Scientist: The target is SecB from Aestuariispira, a protein-export chaperone. The site combines a strand, nearby loops and part of the helical surface, and the binder is a 65-residue minibinder.

Target sequence: MAESENTNVEAGGEAGEQKVPFNILLQYLKDLSFENPQAPIVFTRERKTPQLDVKVDVTVQQLSDTDFEVNLHLNGEAKEDDDAIYLVEMVYGGVVRINDVPQEVLQPVLFVEIPRFLFPFARNIFAESVSNGGFPSVMLAPVDFLDLFRRRVAAAQAEAGENSEEEEATA

Starting design: MREISKEEAYEIIREFLVDELGESESEAEEFFSHLLRHGFVILPNPDIQKQLTVENGKFYLREIQ

In silico complex, binder last:
Amino acid sequence: MAESENTNVEAGGEAGEQKVPFNILLQYLKDLSFENPQAPIVFTRERKTPQLDVKVDVTVQQLSDTDFEVNLHLNGEAKEDDDAIYLVEMVYGGVVRINDVPQEVLQPVLFVEIPRFLFPFARNIFAESVSNGGFPSVMLAPVDFLDLFRRRVAAAQAEAGENSEEEEATA
Amino acid sequence: MREISKEEAYEIIREFLVDELGESESEAEEFFSHLLRHGFVILPNPDIQKQLTVENGKFYLREIQ
């Protein structure tokens, strides 16, 4: 199938596949902490929707030559007038199998594609935790994981420049 | 926090999901529907996060950071 690149036949000159095949082997809630520090008093006051600050991060652990754990971190802090109303700290994990790809392809898959796949599941657990805390349901849009990855790469390059001294304008 | 029109709220959601992230138009409609039903949507961003809310039939935008 993928082999008939000469599908000048019908393939219409399609370029080869651009996608990296991967296989999600497992998904699981790795950590969840919910804090409701002003309960029950917060529920006796007239309430407005709090300001909710959400931070998202991705970490990866290699398990074998082909298997990786990708962890999606969601942390939320809801505040009214600088007082913490609730806090959510969550890690949602997935194990993925990816065979025989170069690092420049592997890194975007692990830090962009897999987190995109995991995010809807993590978002639902986050929202459920908030609702179980007695607060209004919240829906999180996905973060731009490509942008997040680019920021991670930029930060790593800055650190390497400070440590290695090789380049032109190290600290 | 700033009061916005219903149309502006929809456009903020659509621009974020469709134009910036490449999601579908139906995804934007789903988020807007959630905003109408539950009154609380978060558009995460490392620099400036946007929070959309509905209170007493009025739409509000808050930018965080």

How do they meet?

Colleague: All structures and outcomes here come from computation, and no affinity has been measured. The binder's first strand pairs with the backbone of target Met139 and Ala141, with its helices alongside. Its other strands meet target Thr49 to Val54, and a binder loop reaches target Arg151.

Scientist: What about E30W/Q49Y, in the binder's second helix and second strand?

Colleague: The pair is predicted to be strongly deleterious. Originally, binder Glu30 touches target Met139, and binder Gln49 hydrogen-bonds to the backbone of target Leu52 and Val54. The candidate cannot be placed reliably, so its contacts explain nothing.

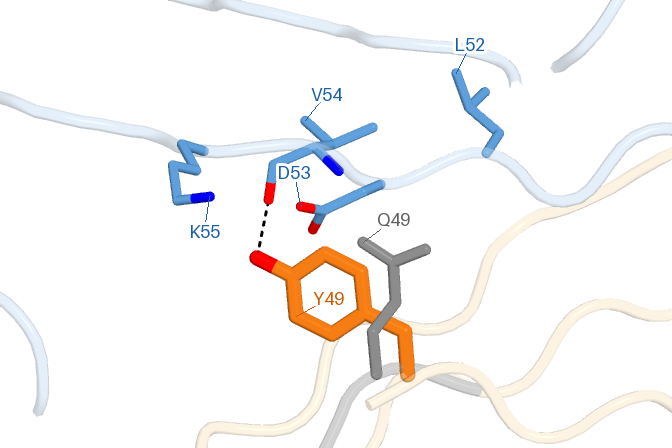
Q49Y beside target Leu52, Asp53 and Val54, with the old side chain gray, the new one orange and target residues blue. The close-ups each come from a single predicted structure, whose polar contacts are dashed; the text goes by what most predictions agree on, which may be fewer bonds.

Scientist: And F40Q, in the first strand?

Colleague: That is predicted to be highly beneficial, and it enters the working design. Phenylalanine touches target Thr49, Leu52 and Val138. Glutamine keeps the Val138 contact and the backbone pairing with target Met139. A slimmer, flexible side chain may fit more easily between these target segments.

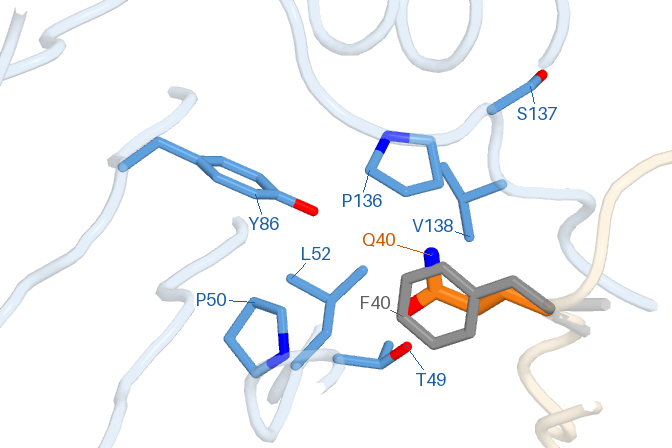
F40Q among target Thr49, Leu52 and Val138.

Scientist: How does F16W/L21E fare in the first helix?

Colleague: It is predicted to be harmful. Binder residue 16 trades contact with target Ala141 for a hydrogen bond to the Pro142 backbone. Residue 21 loses Pro142 and puts a negative charge beside target Asp144. Repulsion is plausible, though either mutation could be responsible.

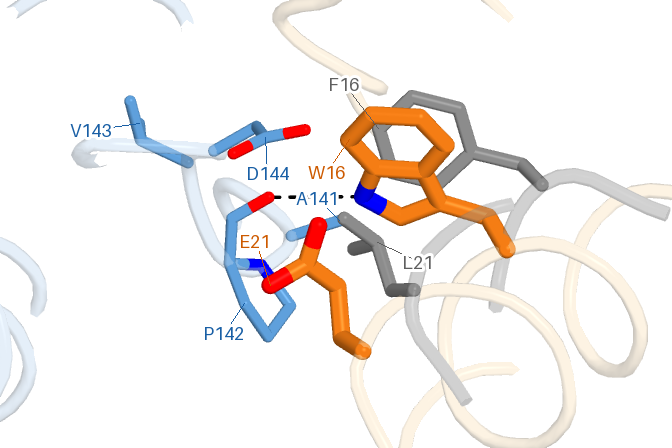
F16W/L21E near target Ala141, Pro142 and Asp144.

Scientist: What does Q40W do?

Colleague: The prediction is strongly deleterious. Tryptophan keeps target Val138 and adds Pro50 and Leu52, but the backbone pairing with target Met139 disappears. Its bulk probably pushes the binder strand away from its partner.

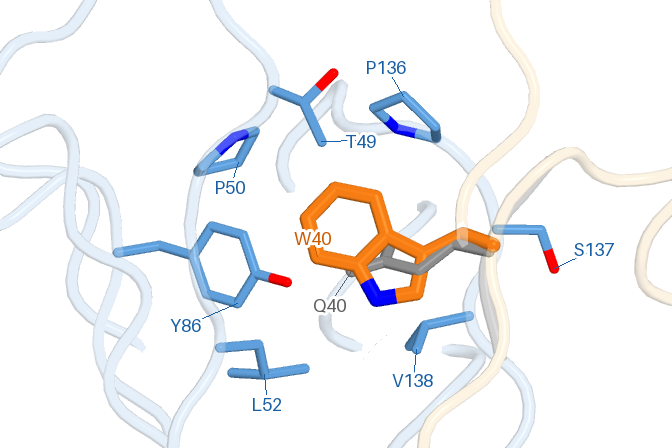
Q40W among target Pro50, Leu52 and Val138.

Scientist: And R62N/I64L, in the third strand?

Colleague: Together they are predicted to be neutral, and the working design stands. Asparagine hydrogen-bonds to target Gln51, whereas arginine bonds to the Thr49 and Pro50 backbone. Leucine, like isoleucine, rests against target Gln51 and Asp53. These look like even trades.

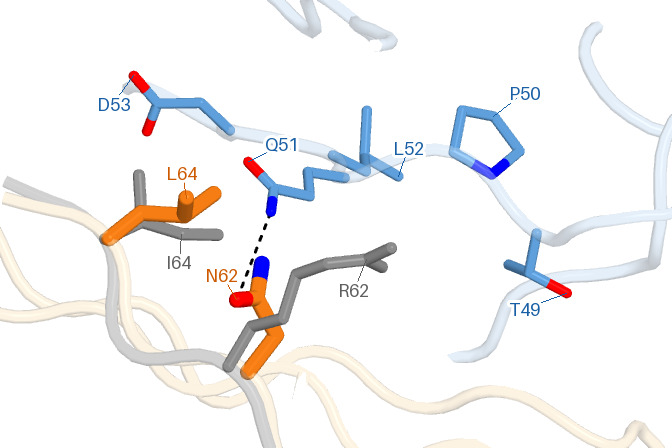
R62N/I64L beside target Thr49, Pro50, Gln51 and Asp53.

Scientist: What happens with P46K, in the loop after the first strand?

Colleague: This candidate is predicted to be harmful. Proline lies against target Arg151, while lysine finds no lasting partner. A positive side chain probably suits that arginine poorly.

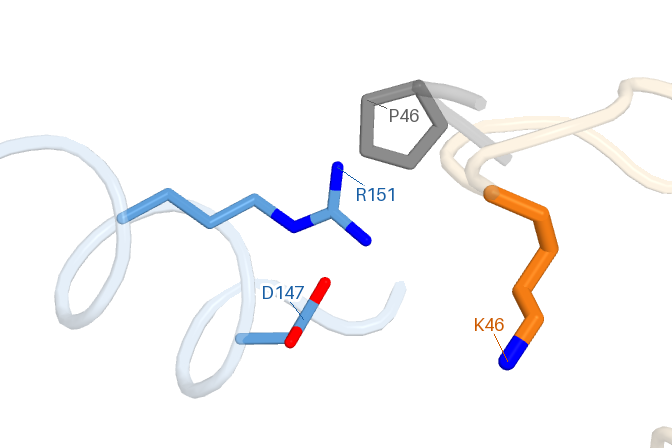
P46K near target Asp147 and Arg151.

Scientist: How about P44M/I64E?

Colleague: A deleterious effect is predicted. In the binder loop, methionine loses target Ala141, keeps Val143 and reaches Val54, Val56, Phe119 and Leu140. Glutamate swaps isoleucine's packing against target Gln51 and Asp53 for a hydrogen bond to Gln51. Lost loop rigidity or an acid near Asp53 might outweigh the added hydrophobic contact.

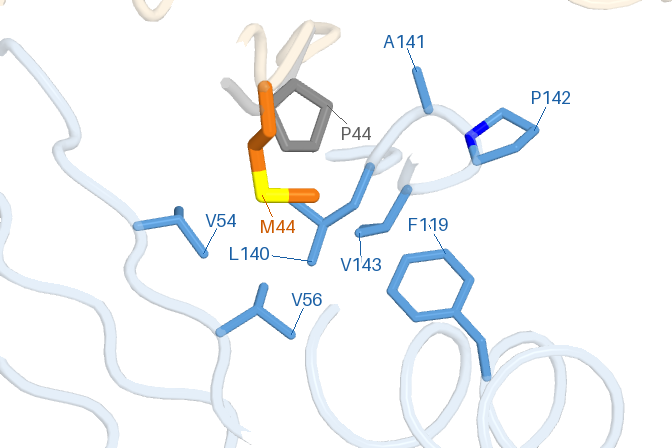
P44M among target Val54, Val56, Phe119, Leu140 and Val143.

Scientist: And L17V/D47K, in the first helix and that loop?

Colleague: They are predicted to be very harmful. The shorter valine loses leucine's contact with target Pro142. Binder Asp47 forms a salt bridge with target Arg151, and lysine replaces it with opposing positive charges. Both could contribute.

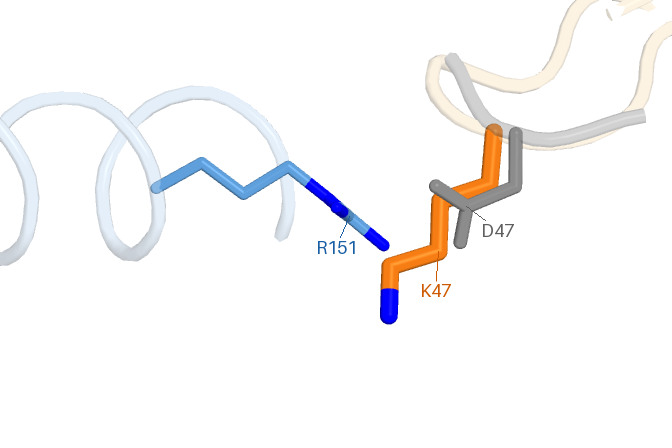
D47K beside target Arg151.

Scientist: What of F31M/Q40L, in the second helix and first strand?

Colleague: The combination is predicted to be harmless, without improving the working design. Methionine keeps phenylalanine's contacts with target Met139 and Ala141 but loses Leu140. Leucine retains Val138 and the backbone pairing, and adds target Thr49. That suggests moderate size matters more than polarity at binder position 40.

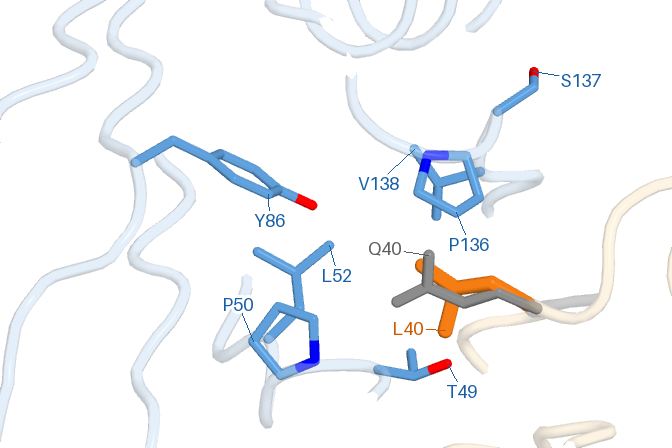
Q40L among target Thr49, Leu52 and Val138.

Scientist: What does Q49Y do alone?

Colleague: It is predicted to be strongly deleterious. Tyrosine still touches target Asp53 but loses the Val54 contact and the hydrogen bonds to the Leu52 and Val54 backbone. Glutamine's amide can both donate and accept, which probably suits an exposed strand edge.

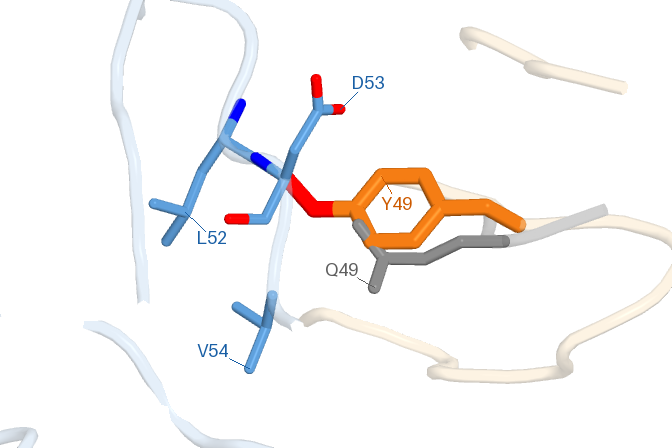
Q49Y alongside target Leu52, Asp53 and Val54.

Scientist: And P46A/E55D, in the loop and second strand?

Colleague: This pair is predicted to be helpful, and both mutations join the working design. Alanine keeps proline's contact with target Arg151. Binder Glu55 only grazes the target, whereas aspartate meets Lys48 and hydrogen-bonds to Thr49 and its backbone. The shorter acid seems better placed, although its effect is not isolated.

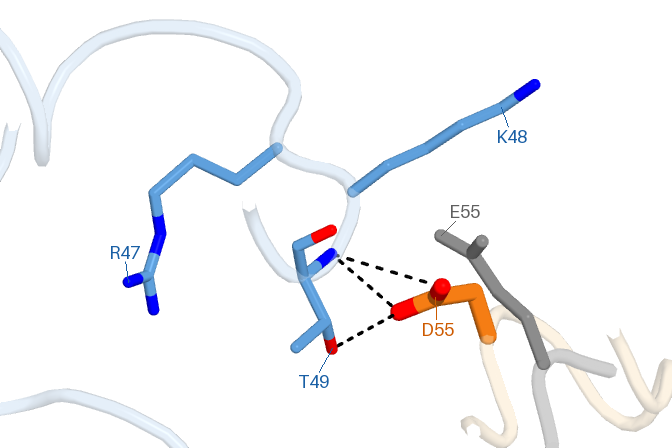
E55D near target Arg47, Lys48 and Thr49.

Scientist: How does F31A/Q49W compare?

Colleague: The predicted effect is harmful. Alanine keeps target Met139 but loses Leu140, Ala141 and Pro142. Tryptophan touches target Val54 and Val56 without glutamine's hydrogen bond to the Val54 backbone. Either loss could matter.

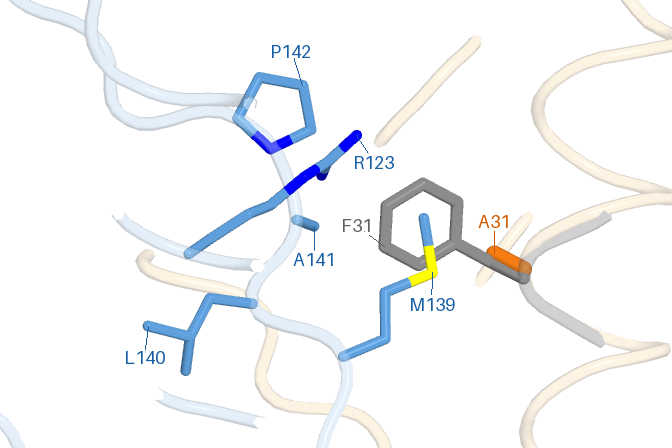
F31A beside target Met139, Leu140, Ala141 and Pro142.

Scientist: What about L21F/A46P?

Colleague: That is predicted to be beneficial and becomes the working design. Leucine here touches only target Pro142, while phenylalanine extends over Val143 and Asp144 too. The restored proline meets target Arg151, as alanine does. Broader coverage by the ring may explain the gain, but proline could contribute.

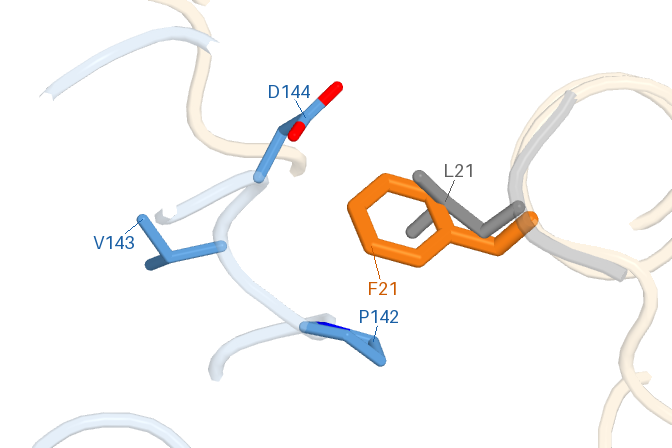
L21F against target Pro142, Val143 and Asp144.

Scientist: And H34F/R62K, in the second helix and third strand?

Colleague: These are predicted to be very harmful. Binder His34 hydrogen-bonds to the backbone of target Ser137 and Met139. Phenylalanine touches both, plus Val138, but cannot make those bonds. Lysine trades arginine's bond to the target Thr49 backbone for one to Gln51. Since asparagine makes a similar trade in a neutral candidate, losing histidine is the likelier cause.

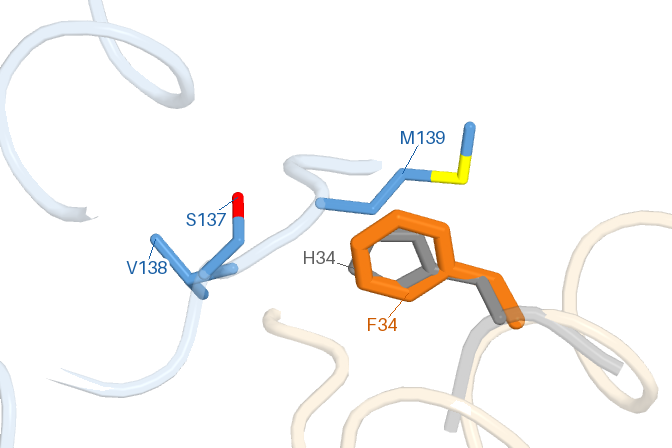
H34F beside target Ser137, Val138 and Met139.

Scientist: What does T53W bring to the second strand?

Colleague: It is predicted to be neutral and is not kept. Like threonine, tryptophan touches target Thr49, and it adds a hydrogen bond there. Binder Met1 and Gln51 lose contacts, which may offset that.

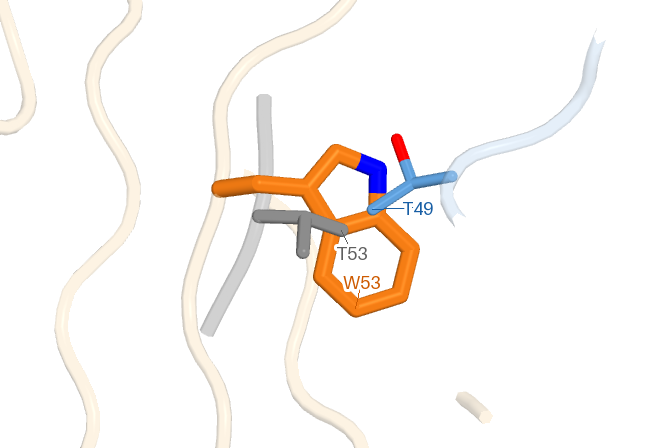
T53W next to target Thr49.

Scientist: And L17Q/Q49K?

Colleague: The prediction is strongly deleterious. Glutamine still touches target Pro142, though it is more polar than leucine. Lysine gains a salt bridge with target Asp53 but loses the Val54 contact and backbone bond. That fits a preference for binder Gln49, without clearing position 17.

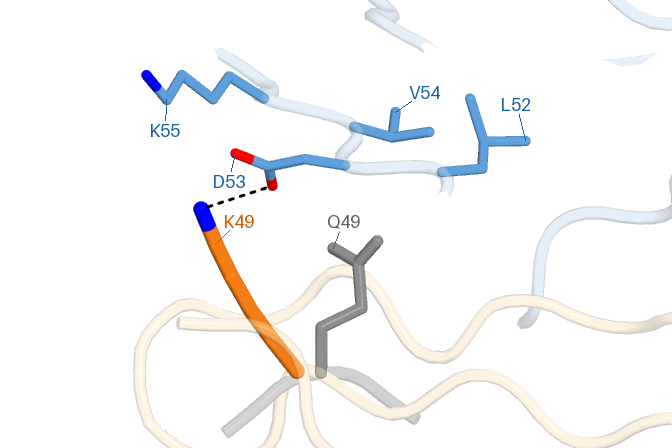
Q49K near target Leu52, Asp53 and Val54.

Scientist: Which design comes out best overall?

Colleague: The one carrying L21F/F40Q/E55D, with binder Pro46 restored. It is predicted to be far better than the start, with a confidently modelled interface.

Final design: MREISKEEAYEIIREFLVDEFGESESEAEEFFSHLLRHGQVILPNPDIQKQLTVDNGKFYLREIQ

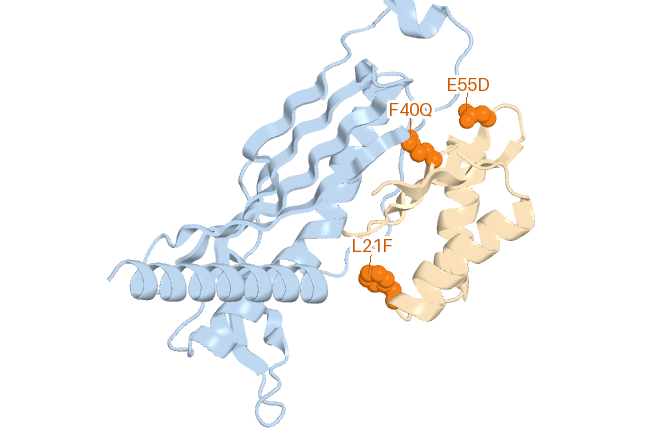
The final complex, with the target pale blue, the binder pale orange and side chains that differ from the start as orange spheres.

Scientist: So what does this target want from a binder?

Colleague: The predictions favor backbone pairing from binder positions 40 and 42 to target Met139 and Ala141, with a medium, flexible side chain such as glutamine at 40. They favor hydrophobic cover over target Met139 to Val143, supplied by binder Phe16, Leu17, Phe21, Phe31, Ile42 and Pro44. Polar groups do best where they reach target backbone: binder His34 at Ser137 and Met139, Gln49 at Val54, and Asp55 at Thr49. Binder Pro46 and Asp47 suit target Arg151. Several of these preferences rest on paired mutations or unchanged contacts, so they are less certain.

The predictions disfavor aromatic bulk at binder position 40, replacing Gln49, and probably like charges beside target Asp144 or Arg151. Extra contact is unlikely to pay when it costs a hydrogen bond to the target's backbone.